Design review of a nanobody against mycothiol acetyltransferase

The starting design is a nanobody (VHH) modelled against mycothiol acetyltransferase from the Terrabacteria group, which it meets mainly through CDR2 and CDR3. All structures and changes in binding described here are computed predictions, with none measured in the lab.

Target sequence, possibly one domain of the protein: MGREVVIRKATITDAEGKGYVHYHSWNETYTGLIDQEYLDSRSLKKCIESAKNYPQNTYVAIVDNKVIGFSCYLKARDEDLKDAGEINAIYILKDYYGLGIGKRLMDVCYNELSEYSMISLWVLKSNKHAIDFYEHLGFAKDGKEKEIKISEKTKLNEIRMVLDKFR

Starting binder: QVQLVESGGGLVQPGGSLRLSCAASGFTLGIFSVNWYRQVPGQGLEWVTSIDFFGVTAYADSVKGRFTVSRDNPKSTVSLQMNSLKPEDTGVYYCMAYFGYSGSAQHWGQGTQVTVSS

The two are predicted to dock like this:
């Protein structure tokens, strides 16, 4: 049974699916890495509302007419990166891992960011699975780190990784 | 030009209220997560509250129950409602915008003074 995966630009009609993926994949990814009380305060309804408000710069992965993954891209916002694009989200429902979808969602972002010489992203320092995925795709840590406090007792440490497309 | 601007500070008596606003110039704040910090005289920068772009909130223990952070995505603003203000809440309040936990941007406002004094 060959399950066809469709990768295409999102429209506003994909917002419910994007919100669903964001809500569930976040829980799947960050359990054990982010304070559980914070994770439990999130809601599907708010994730869908957010997706409705920001439909642009998004690709969706679709299987059996269901959105099961997405990626988001934009011009890099870091002031020290003058000619860079940024991938600011990539999420896939856990049941669809191992089908090459992650690479395909990254590849469409590469195409959209083709005018830039470099692509950047920030990743939670403790998310070793994601870091390994990005390293496999050719990203390397560039030494930038930041700390973001999200609750009284929780600080998230993020590291920047970059891909130099003209090397 | 990208700027983040706080407003709404001022002088207020203990027990009073103020509402701070954080608004973006040159970018859309509604796609960012926002932290509020304060610089209290004689102390370092203190985290006060967070609201992510989904609307999930967190608060420092010292302000929980008294402060409420909210966002109005159509208006591209984040607000901090401060009730039951105490002298120890005096300081310069800054908003800082970042894009999710995988986001790269940190844009800081210039700060707005809050003074709680009789």

Residues are numbered sequentially along each chain, not by an antibody scheme. In CDR2, binder F53, F54 and V56 lie against a largely helical surface that includes target H22, Y38 and S50, while binder D52 hydrogen-bonds to Y38. Binder N35 and S50 hydrogen-bond to the backbone of target K149, beside the binder's framework residue W47. CDR3 reaches strand residues of the target, including E86, N88, W122, K146 and I148. Each variant is made from the reference, meaning the best design so far, and compared with it.

1. Y98T replaces a CDR3 tyrosine that rests against target I148. Next to the reference, this variant is predicted to bind worse, and Y98 stays. The complex cannot be modelled with confidence, so the new contacts are unknown. A short threonine may be unable to cover the hydrophobic I148 as the ring does.

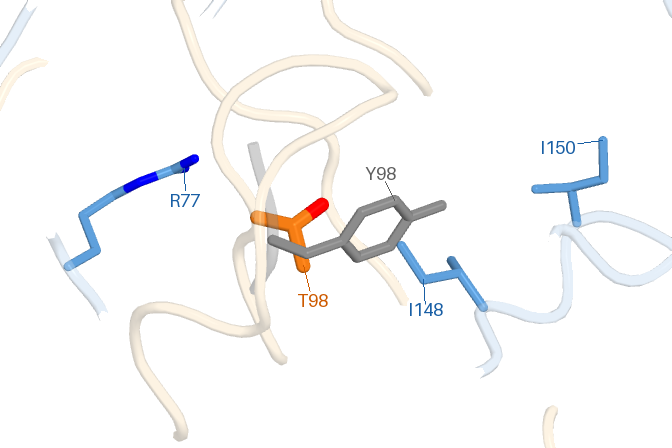
Y98T is shown with the old side chain in gray, the new one in orange, and target R77, I148 and I150 in blue. Here and below, any dashes link polar atoms that lie close in one sampled model; the description keeps to bonds found in a majority of the models.

2. Y98L puts a branched, nonpolar side chain in place of the same ring on target I148. Should this mutation be made, recognition of the target is expected to deteriorate, so it is dropped. Again there is no reliable pose to inspect. Taken with the threonine result, this suggests that the tyrosine's reach or shape matters and that hydrophobicity alone is not enough.

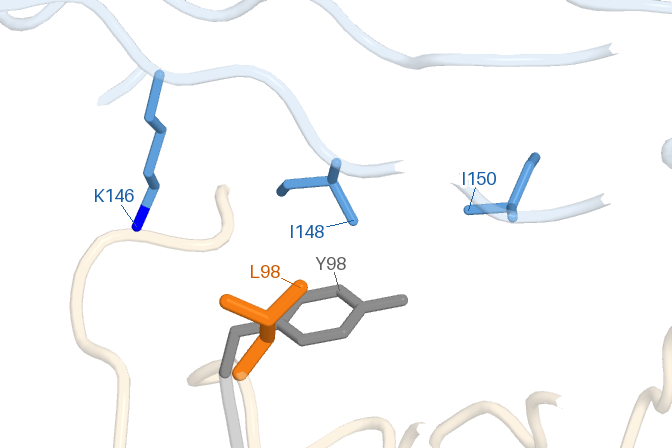
Y98L is shown with target K146, I148 and I150.

3. V56T exchanges a methyl group for a hydroxyl in CDR2, where the valine touches target Y38, S41 and R42. In predicted binding, the variant is superior to the reference, and T56 is carried forward. Threonine keeps the same neighbors, while binder Y101 loses its hydrogen bond and packing with Y38. A hydroxyl may suit this fairly polar patch, but the contacts do not clearly explain the gain.

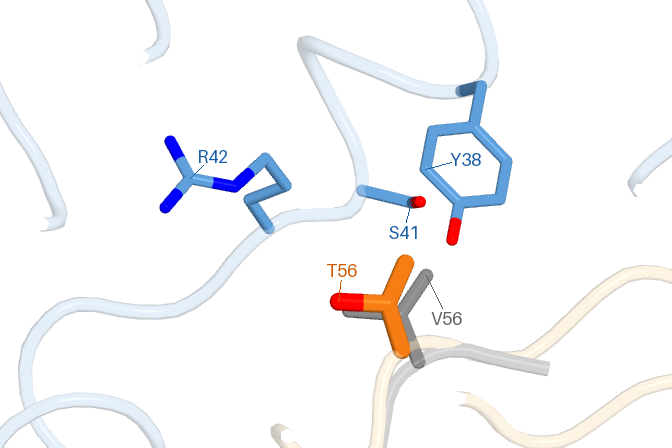
V56T is shown with target Y38, S41 and R42.

4. F54I replaces a CDR2 ring that, in the current reference, lies against target H22, C47 and S50. The variant is predicted to bind far better than the reference and takes its place. Isoleucine keeps H22 and C47, and touches target K46 instead of S50. A compact, branched side chain probably fits this helical surface more comfortably while still providing nonpolar contact.

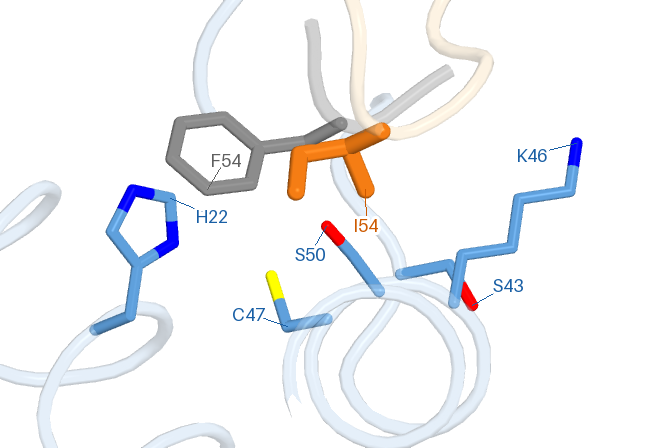
F54I is shown with target H22, S43, K46, C47 and S50.

5. S102G removes a CDR3 side chain at a position that now only grazes target W122 and E158. With this mutation, recognition is expected to continue about unaltered, and the reference keeps S102. Glycine brushes target K146 and E158, while binder F32 gains contact with target R77 and binder W47 with target I150. The serine seems to contribute little in this pose, so there is little to lose.

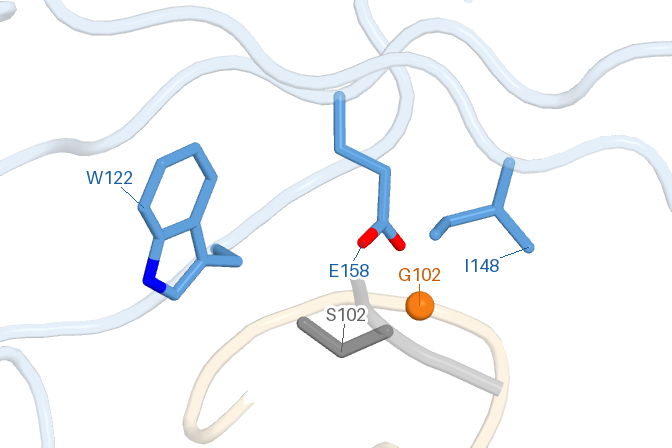
S102G is shown with target W122, I148 and E158.

6. S50W changes the binder's CDR2 serine that hydrogen-bonds to the backbone of target K149 and sits against I150. In modelled binding, the variant is far inferior to the reference and is discarded. No dependable placement of the binder emerges. The likely cause is that tryptophan both removes the bonding hydroxyl and forces a large ring into a close approach to the target's strand.

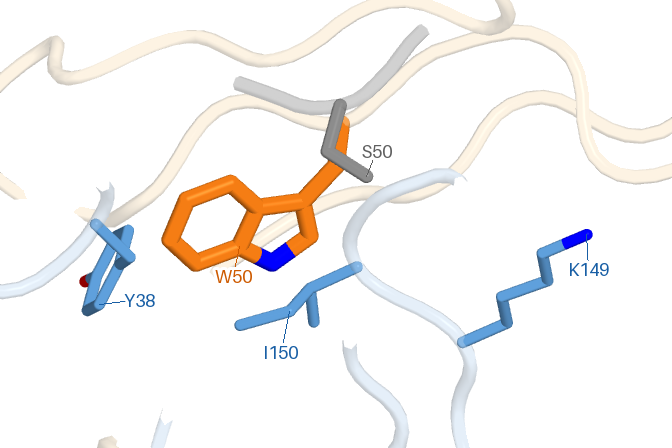
Binder mutation S50W is shown with target Y38, K149 and I150.

7. F99S replaces a CDR3 phenylalanine nestled against target L74, R77 and N88. Compared with the reference, the variant is predicted to bind worse, so F99 remains. Serine makes only glancing contact with R77. It presumably lacks the broad nonpolar face needed to cover the leucine and lie along the arginine.

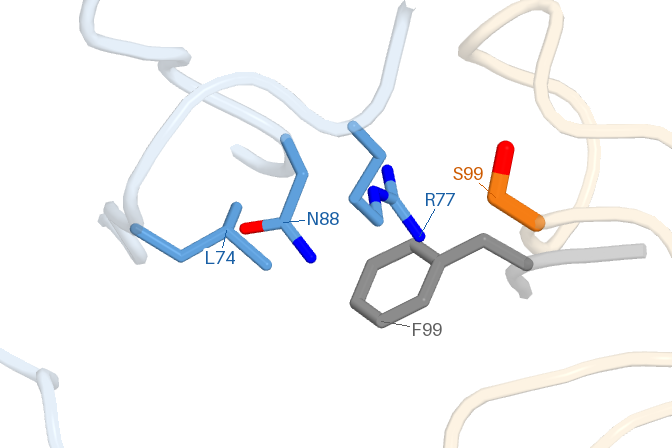
F99S is shown with target L74, R77 and N88.

8. Q106F changes a CDR3 glutamine that scarcely reaches target K146 and I148. With phenylalanine here, recognition is expected to improve, and the variant becomes the reference. The ring packs against both residues, plausibly covering the isoleucine and the hydrocarbon stem of the lysine. Shifts elsewhere may also contribute: binder F53 gains target H22 and S50, and binder I54 trades H22 for target S50. Binder S50 loses contact with target I150, as does binder Y101 with target W26.

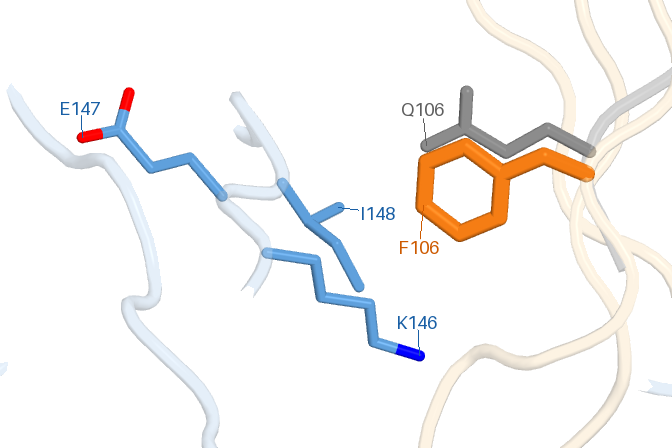
Q106F is shown with target K146, E147 and I148.

9. S102G is now made in the reference that carries F106. Here the serine hydrogen-bonds to the backbone and side chain of target N88, rests on W122, and bonds through its own backbone to K146. The mutation leaves the binder far inferior in predicted binding and is not kept. Glycine only skims target K146, I148, L156 and E158, while binder F99 loses target L74 and binder Y101 loses target F70 and C72. The contrast with variant 5 suggests that the serine now anchors the loop, so the cost of removing it depends on the surrounding pose.

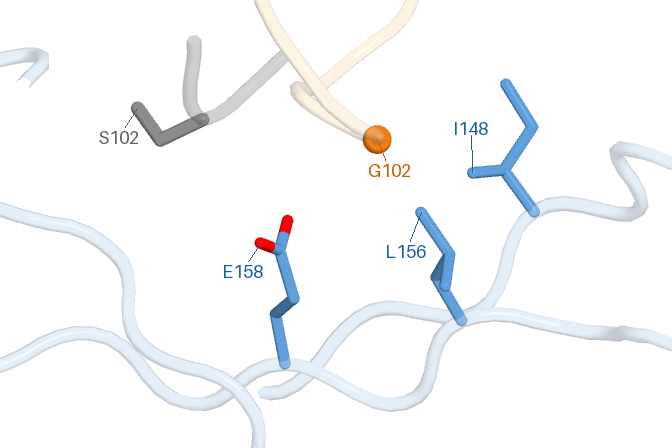
S102G is shown with target I148, L156 and E158, with the old binder laid onto the new pose.

10. F99Y adds a hydroxyl to the ring that contacts target L74, R77 and N88. Next to the reference, this variant is computed to bind far worse, and it is set aside. Tyrosine retains only R77, and binder Y101 comes away from target F70 and C72. The site may have no room or suitable partner for the hydroxyl, which would displace the ring and disturb the loop.

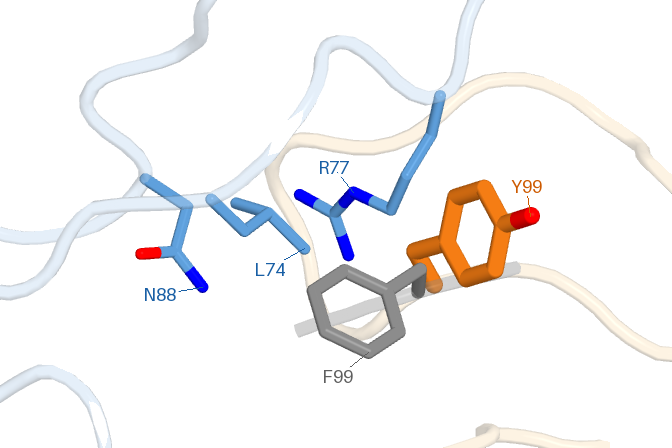
F99Y is shown with target L74, R77 and N88.

11. S104Y replaces a CDR3 serine that hydrogen-bonds to target E86. Should it be made, recognition is predicted to deteriorate sharply, so S104 stays. Tyrosine lies against target D78, W122 and K146, but the E86 bond is gone. Binder F53 also loses target H22 and S50, and binder F99 loses target L74. The added packing apparently cannot make up for the lost bond and the shift needed to house the ring.

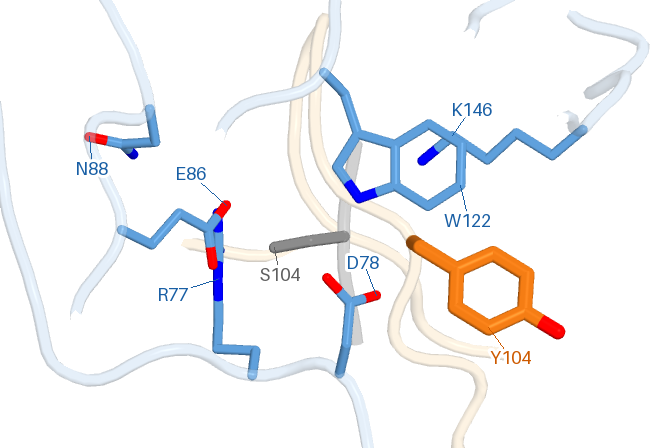
S104Y is shown with target R77, D78, E86, N88, W122 and K146.

12. G55W places a large side chain on a CDR2 glycine that lightly touches target K46. In predicted binding, the variant is on par with the reference, which keeps G55. Tryptophan settles against K46, while binder I54 trades target S50 for H22. In CDR3, Y101 loses target C72 and S102 loses its backbone-to-backbone bond with target N88. There seems to be room for bulk, with gains and losses perhaps cancelling.

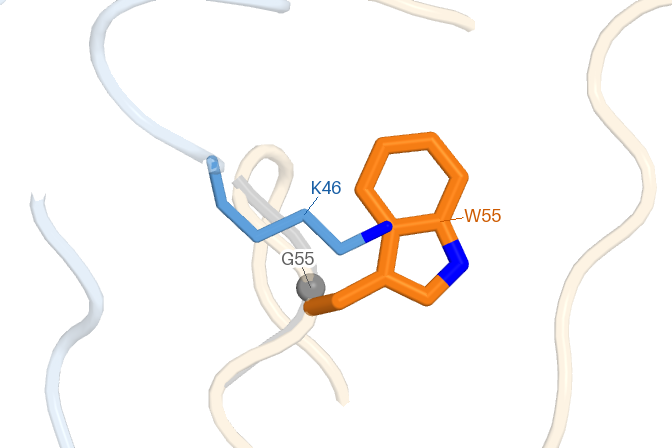
G55W is shown with target K46.

13. F32Y adds a hydroxyl to a CDR1 ring in marginal contact with target R77. The variant and the reference are predicted to bind about equally well, and F32 is retained. Tyrosine forms a hydrogen bond to R77. That bond may simply replace ones that both groups would otherwise make with water, leaving little net benefit.

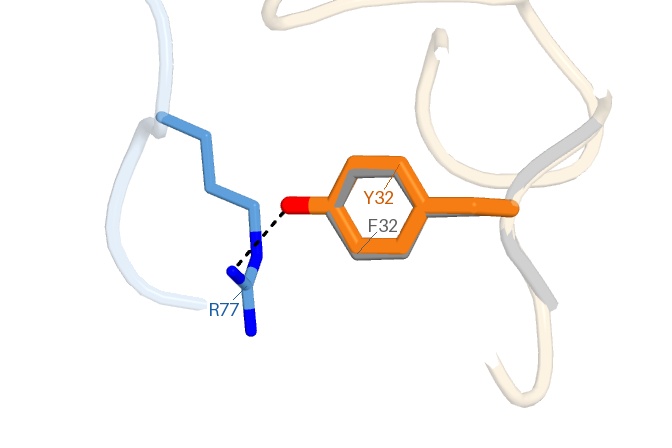
F32Y is shown with target R77.

14. S104H substitutes an imidazole ring for the serine hydroxyl bonded to target E86. With this change, recognition is expected to deteriorate greatly, and the reference stands. Histidine leans on target K146 without bonding to E86, and binder F99 loses target L74 and N88. As with tyrosine, a larger side chain seems to give up the E86 bond and unsettle nearby packing.

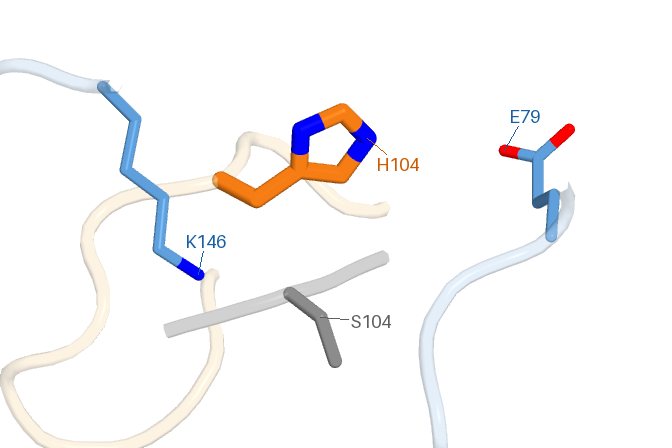
S104H is shown with target E79 and K146, with the old binder laid onto the new pose.

15. F99V puts a smaller hydrophobic residue in place of the ring against target L74, R77 and N88. In modelled binding, it makes the binder far inferior to the reference and is not adopted. Valine only just reaches L74 and N88, and binder Y101 loses target C72 and its backbone hydrogen bond to N88. Together with serine and tyrosine, this points to a need for both the length and the nonpolar tip of phenylalanine.

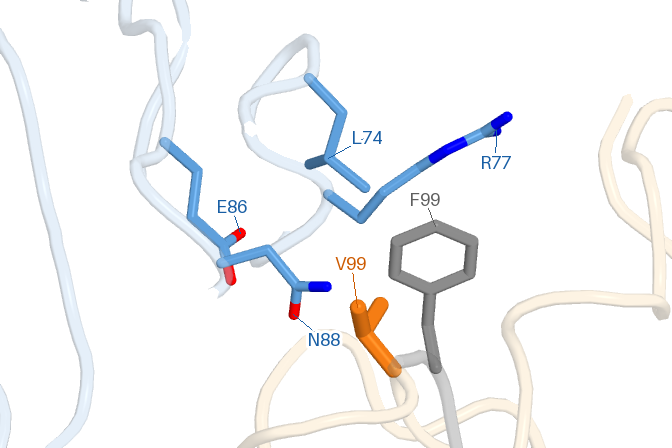
F99V is shown with target L74, R77, E86 and N88.

The best design is variant 8, which combines V56T, F54I and Q106F. It is predicted to bind far better than the starting design, and its interface is modelled with confidence.

Final binder: QVQLVESGGGLVQPGGSLRLSCAASGFTLGIFSVNWYRQVPGQGLEWVTSIDFIGTTAYADSVKGRFTVSRDNPKSTVSLQMNSLKPEDTGVYYCMAYFGYSGSAFHWGQGTQVTVSS

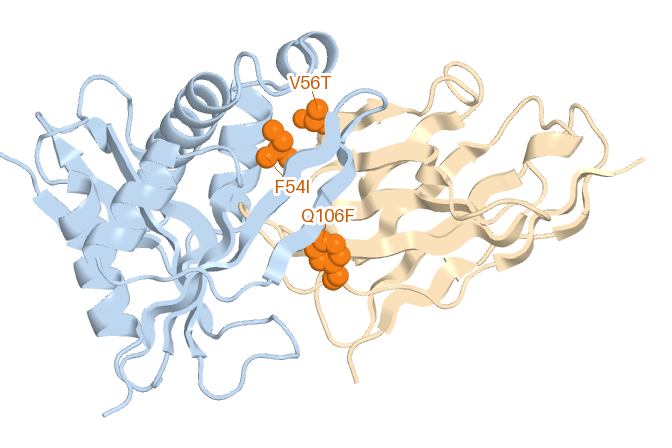
The final complex is shown with the target in pale blue, the binder in pale orange, and the side chains that differ from the start as orange spheres.

Against the target's helical surface, the predictions favor a compact hydrophobic side chain at binder position 54 and a small polar one at 56, as in I54 and T56. On the strand side they favor aromatic rings: binder Y98 on target I148, binder F106 on target K146 and I148, and binder F99 against target L74, R77 and N88. They also favor small hydrogen-bonding residues at binder positions 50, 102 and 104, where serines engage the target's K149 backbone, N88 and E86, respectively.

The predictions argue against putting rings at binder positions 50 or 104, shrinking Y98 or F99, adding a hydroxyl to F99, or removing the S102 side chain once it engages target N88. Extra contacts from binder positions 32 and 55 are tolerated but bring no clear predicted gain. Overall, they favor added packing that leaves the hydrogen bonds of CDR3 in place.